# Swapping side chains on a minibinder for Gimesia MoeZ

The binder covers a patch of short helical stretches and loops, where greasy side chains lie among polar and charged ones. This surface belongs to the putative adenylyltransferase/sulfurtransferase MoeZ from Gimesia, and the sequence shown may be just one domain of it.

Target: MKWTCAVVFTLLITSMGFAVEHTKDSLATIKKNVESKKAVLVDVREKGEWDAGHVKGAIFLPLSSLQDGITAAEQKKLPQDKVVYLHCAVGFRAKIAASLLKKYNDKVRPLPQGYEELIESGFQKSK

Starting minibinder, 63 residues: QDEDEDERWIRLYRMMMEMVELLKKKGYSERFAYRILRKLEKMPDEERIVEFMRELREEVENQ

Structure prediction before any mutation:
Amino acid sequence: MKWTCAVVFTLLITSMGFAVEHTKDSLATIKKNVESKKAVLVDVREKGEWDAGHVKGAIFLPLSSLQDGITAAEQKKLPQDKVVYLHCAVGFRAKIAASLLKKYNDKVRPLPQGYEELIESGFQKSK
Amino acid sequence: QDEDEDERWIRLYRMMMEMVELLKKKGYSERFAYRILRKLEKMPDEERIVEFMRELREEVENQ
Repeated sequence: MKWTCAVVFTLLITSMGFAVEHTKDSLATIKKNVESKKAVLVDVREKGEWDAGHVKGAIFLPLSSLQDGITAAEQKKLPQDKVVYLHCAVGFRAKIAASLLKKYNDKVRPLPQGYEELIESGFQKSK
Repeated sequence: QDEDEDERWIRLYRMMMEMVELLKKKGYSERFAYRILRKLEKMPDEERIVEFMRELREEVENQ
């Protein structure tokens, strides 16, 4: 009967996390900045999720479209003079999107909050 | 470096999307496939994500 615990030790070291971290901006700050047009909100979820419901005025920029290279059209969706808040369903994809976008836009800020939390906190749902 | 670590996470996400497409190909609903994606996204580390995907792939491919 063999039990090997050594595998657990090795794999725990590889959980260092992303280089890009979630923003520390509060939801109140994010909402205020977006409503005052000092920032934009970008939804990096996939089309099926977007079609099921999205935040009013959000920019649709699905993560799957960014992974194979960022087109000029996609870059044009992002203002260079405003904070660019990125959100997804739970915060994971927002960090990946920020990693892909940071060399094109130095104002990207990935949210730890997901779509449902945004709606619950008072962001308007689009119809 | 930071860029190498980012590329690791991008590759992991690509693998996760391949799992989503496999589920859809096997007849699971899009809603279910995205529920699995959200479950993967909540896992604490890459090892847990990869292990879950391996187990799930085995389960769905043996059906």

Every structure here, and every gain, loss or tie, is computed rather than measured. Each step makes one swap in the binder and compares it with the parent sequence, the best design so far.

## Step 1: E47F

Q: The binder's E47, in helix 3, has no steady contact with the target. What does E47F do to predicted affinity?

A: It leaves it about the same, and the parent stays. The variant cannot be placed confidently, so there is no evidence that the ring finds a partner.

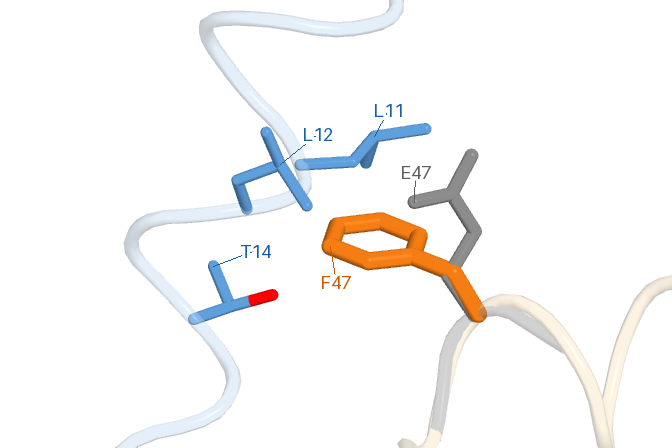
E47F laid onto the parent's pose near target L11, L12 and T14, with the old side chain gray, the new one orange and target residues blue. Here and below, any dashes link polar atoms that lie close in one sampled model; the text follows the consensus of the predictions, so the two can differ.

## Step 2: E5K

Q: E5, in binder helix 1, only grazes target G17. Does E5K impair predicted binding?

A: No, it is left roughly intact, and the parent stays. The pose is uncertain, but the tie suggests that charge matters little at this fringe.

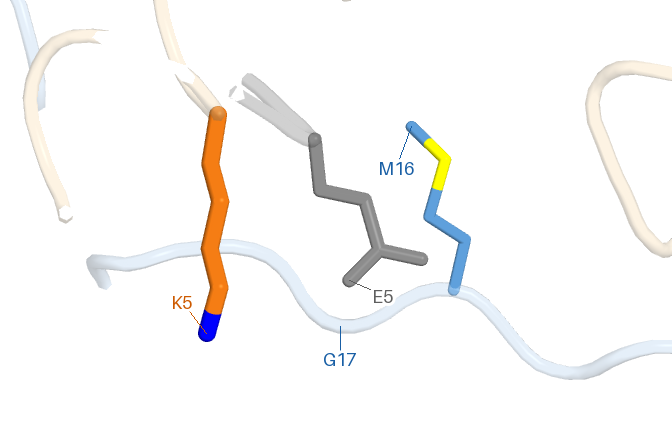
E5K with target M16 and G17.

## Step 3: D6Y

Q: D6, in binder helix 1, packs against and hydrogen-bonds to target S99, and forms a salt bridge with target K102. How would you characterise D6Y?

A: Unfavourable: predicted binding suffers, and the swap is dropped. No reliable pose emerges. The large, rigid ring may fit poorly here, though that is only an inference.

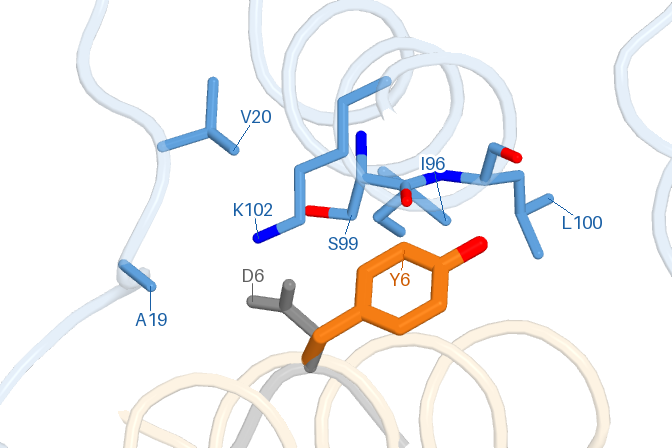
D6Y laid onto the parent's pose, with target I96, S99, L100 and K102.

## Step 4: W9A

Q: W9, in binder helix 1, rests on target F18 and F92. Is W9A predicted to strengthen or weaken binding?

A: Neither, and the parent stays. Alanine still touches F18 but loses F92, and binder D6 stops packing on target S99. The big ring seems to contribute less than its size suggests.

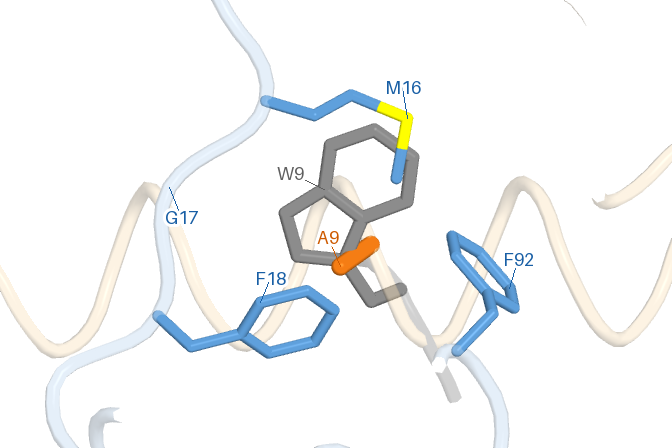
W9A with target F18 and F92.

## Step 5: Y34D

Q: Y34, in binder helix 2, lies against target E46 and E49. What does Y34D do to predicted affinity?

A: It changes little, so we keep the parent. One might expect repulsion from an acid placed beside glutamates, but without a trustworthy pose the tie goes unexplained.

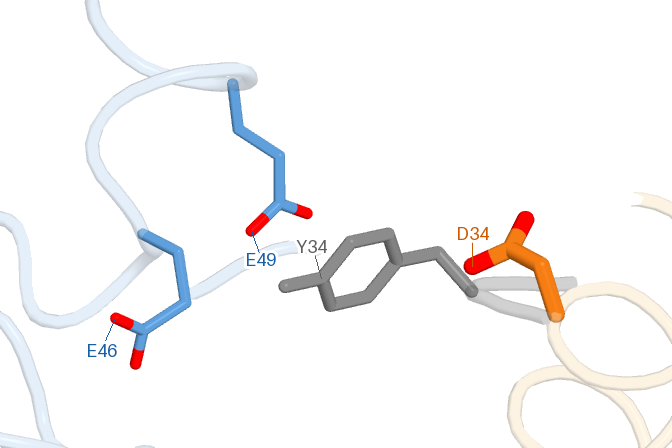
Y34D with target E46 and E49.

## Step 6: Y34F

Q: Y34F removes only the hydroxyl from that binder ring beside target E46 and E49. Does it impair predicted binding?

A: No, it holds about level, and the parent stays. Phenylalanine packs on the same glutamates, so the hydroxyl appears dispensable.

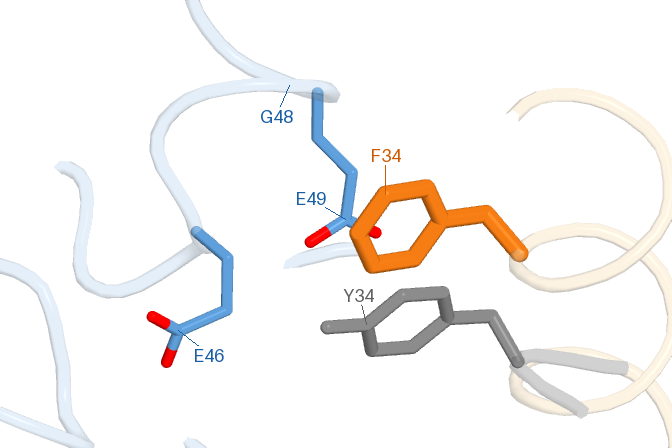
Y34F with target E46, G48 and E49.

## Step 7: W9P

Q: Return to binder W9, against target F18 and F92. How would you characterise W9P?

A: Unfavourable: predicted binding falls, and the swap is discarded. The pose is unresolved. Since alanine is tolerated, the likely trouble is the backbone: proline lacks the amide hydrogen a helix needs and may distort helix 1.

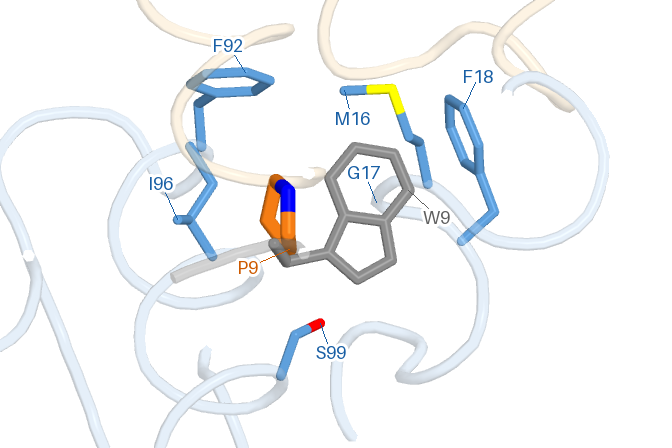
W9P with target F18, F92, I96 and S99.

## Step 8: R38H

Q: R38, in binder helix 2, makes a salt bridge with target E49 and packs on target A89. Is R38H predicted to strengthen or weaken binding?

A: It is predicted to strengthen it greatly, and R38H enters the parent sequence. Histidine hydrogen-bonds to E49 and still packs on A89, while binder D6 loses its salt bridge with target K102. A compact ring may satisfy the glutamate with less flexibility to give up than arginine, although the contacts alone do not explain so large a gain.

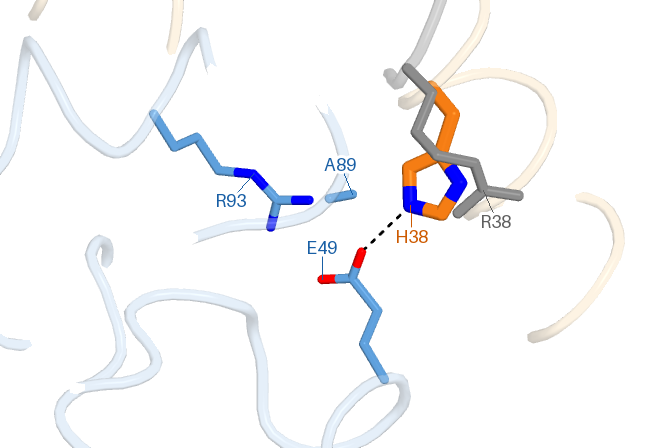
R38H with target E49, A89 and R93.

## Step 9: E21D

Q: E21, in binder helix 1, makes no lasting target contact. What does E21D do to predicted affinity?

A: It leaves it essentially alone, and the R38H parent stays. The shorter acid makes no steady contact either.

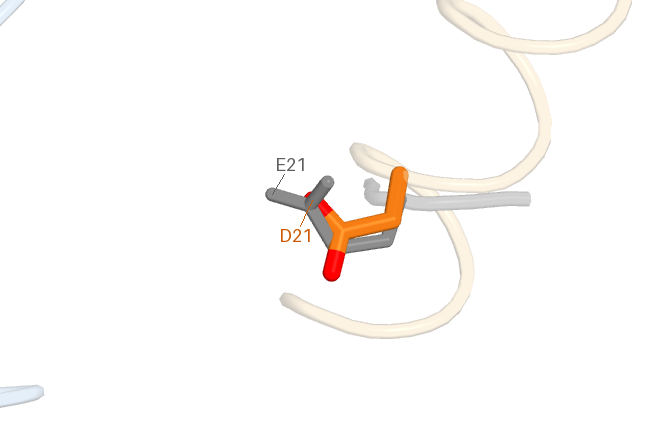
E21D, with no target residue close enough to draw.

## Step 10: K42R

Q: K42, in binder helix 2, leans on target V90. Does K42R impair predicted binding?

A: No, it is much as before, and the parent stays. Arginine also packs on V90, probably because both residues offer a hydrocarbon stem. Binder D6 loses its hydrogen bond to target S99 at no evident cost.

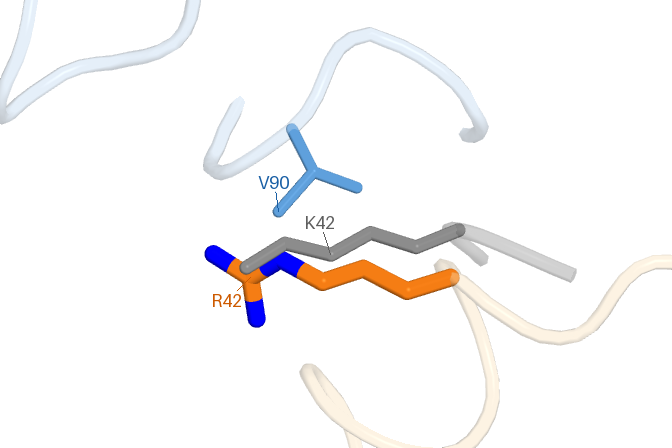
K42R with target V90.

## Step 11: R14K

Q: R14, in binder helix 1, packs on target Q67, hydrogen-bonds to its backbone and forms a salt bridge with target D68. How would you characterise R14K?

A: Neutral: predicted binding hardly moves, and we keep arginine. Lysine retains the packing and the salt bridge, so the lost backbone hydrogen bond seems to count for little.

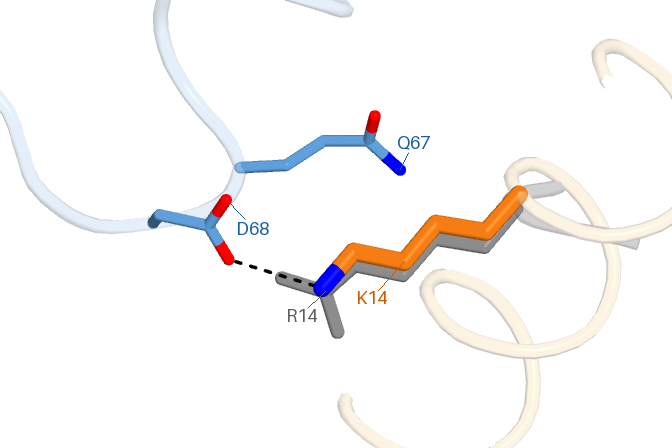
R14K with target Q67 and D68.

## Step 12: W9Y

Q: In the current parent, binder W9 touches target F18, F92 and I96. Is W9Y predicted to strengthen or weaken binding?

A: Neither, so the parent stands. Tyrosine keeps only the I96 contact, another sign that the aromatic packing here is optional.

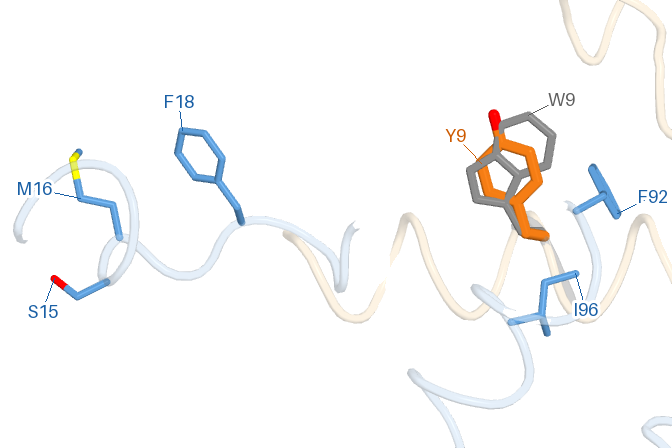
W9Y with target F18, F92 and I96.

## Step 13: D6L

Q: Binder D6 now packs on and hydrogen-bonds to target S99. What does D6L do to predicted affinity?

A: It raises it, and D6L joins R38H in the parent sequence. Leucine packs on S99 without the hydrogen bond, and binder R14 stops packing on target Q67. Leucine favours helices and is easier than aspartate to shield from water, which may suit a spot near target I96 and L100. Tyrosine's loss, on an earlier parent, suggests that shape matters too.

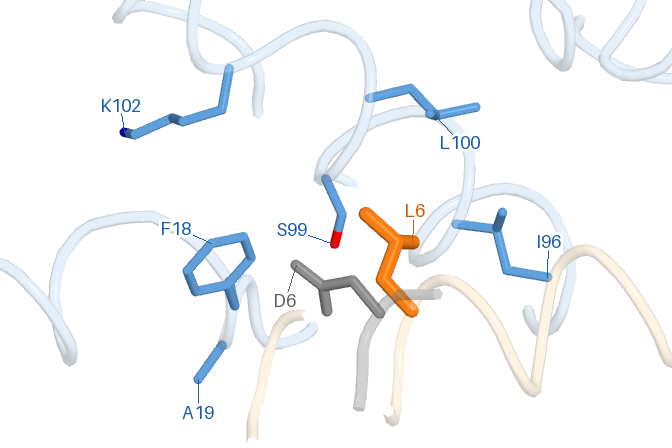
D6L with target I96, S99, L100 and K102.

## Step 14: Y13S

Q: Y13, in binder helix 1, hydrogen-bonds to target E46 and packs on target L63 and R93. Does Y13S impair predicted binding?

A: Yes, it does, and the swap is dropped. Serine merely brushes target L63, Q67, F92, R93 and I96. Binder R14 regains target Q67, while binder D2 loses target F18. Serine is probably too short to fill the space or reach E46; this swap cannot separate those losses.

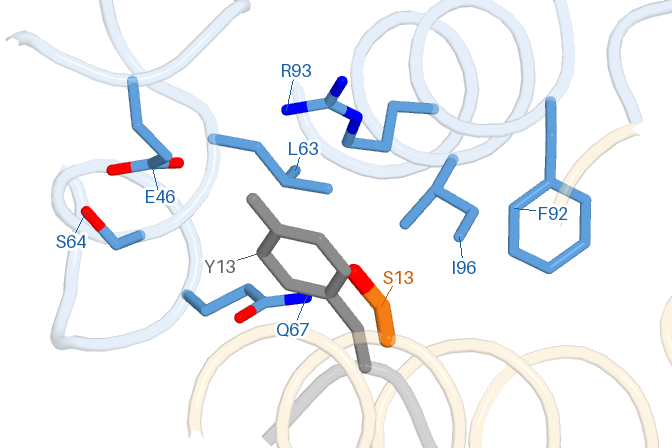
Y13S with target E46, L63, Q67, F92, R93 and I96.

## Step 15: I10W

Q: I10, in binder helix 1, sits against target Q67 and L100. How would you characterise I10W?

A: Unfavourable: predicted binding weakens, and isoleucine stays. Tryptophan reaches target L63, L66, Q67 and I96 but leaves L100. Binder R14 gains packing on Q67 and loses its salt bridge with target D68. The bulky ring may be unsettling its neighbours, so touching more of the target need not mean fitting better.

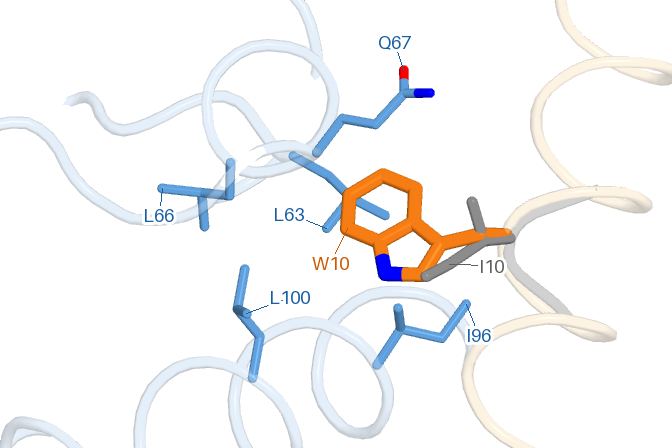
I10W, with the parent laid onto the new pose, beside target L63, L66, Q67, I96 and L100.

## Step 16: R14K

Q: With leucine at position 6, binder R14 holds just its salt bridge to target D68. Is R14K now predicted to strengthen or weaken binding?

A: Neither, and the parent stays. Lysine keeps the bridge and packs on target Q67, while binder L6 picks up target I96. Either positive side chain seems to serve.

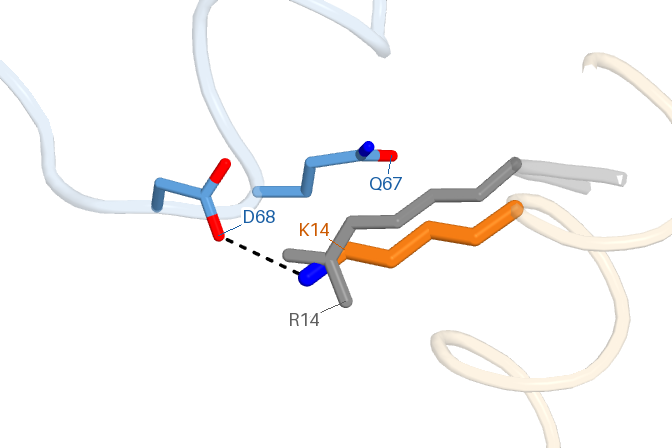
R14K with target Q67 and D68.

## Step 17: K42R

Q: Binder K42 still rests on target V90. What does K42R do to this parent's predicted affinity?

A: It leaves it about level, and lysine stays. Arginine preserves the V90 contact, which likely explains the tie. Elsewhere, binder E5 gains target G17 and binder D2 loses target F18.

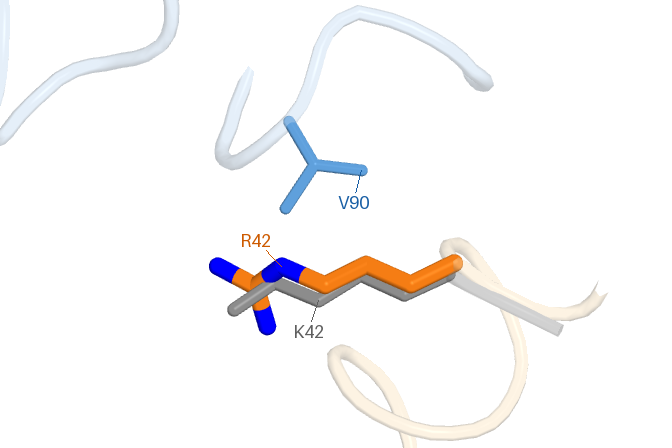
K42R with target V90.

## Step 18: W9A

Q: Binder W9 now packs on target F92 and I96. Does W9A impair predicted binding here?

A: No, it remains about the same, and the parent is kept. Alanine touches target F18 and I96, and binder L6 also reaches I96, perhaps making up for the missing ring.

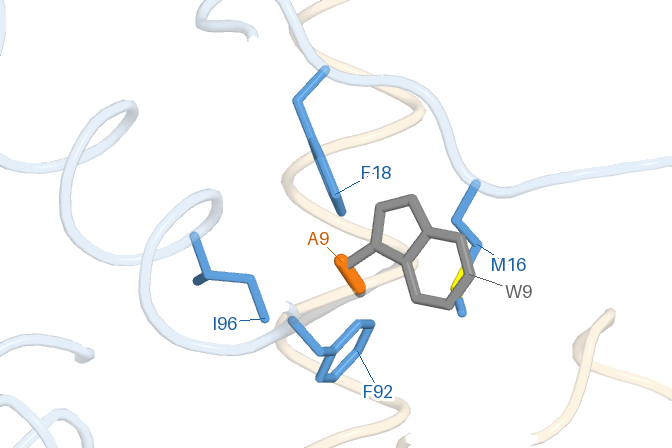
W9A with target F18, F92 and I96.

## What this target wants

The best design is D6L+R38H, which is predicted to bind far better than the start and has a confidently modelled interface.

Final sequence: QDEDELERWIRLYRMMMEMVELLKKKGYSERFAYRILHKLEKMPDEERIVEFMRELREEVENQ

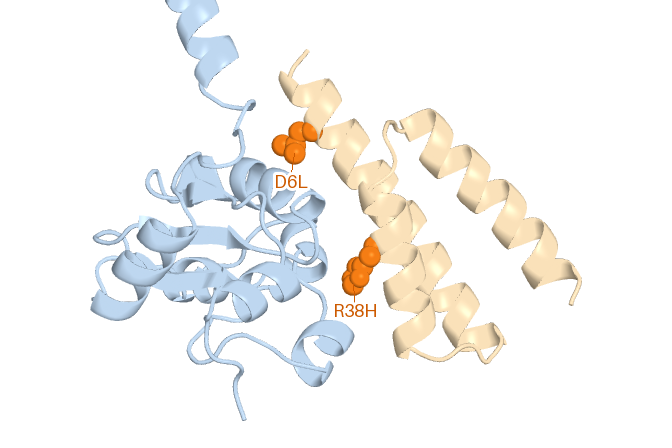
The final complex, with the target pale blue, the binder pale orange and the side chains changed from the start as orange spheres.

On binder helix 1, the predictions favour medium-sized hydrophobic side chains at positions 6 and 10: leucine against target S99, and isoleucine against target Q67 and L100. They favour tyrosine at 13, long enough to pack on target L63 and R93 and hydrogen-bond to target E46. Either arginine or lysine at 14 pairs with target D68.

On binder helix 2, they favour histidine at 38, against target E49 and A89, the source of the largest predicted gain. Position 42 accepts lysine or arginine on target V90, and position 34 accepts tyrosine or phenylalanine. Binder E41 forms a salt bridge with target R93, and binder M16 and M17 pack on target F92 and E46 respectively, but these positions remain untested.

Binder position 9 tolerates tryptophan, tyrosine or alanine, and the swaps tried at 5, 21 and 47 make little predicted difference. The predictions argue against proline at 9, a residue as small as serine at 13, and bulky rings such as tyrosine at 6 or tryptophan at 10.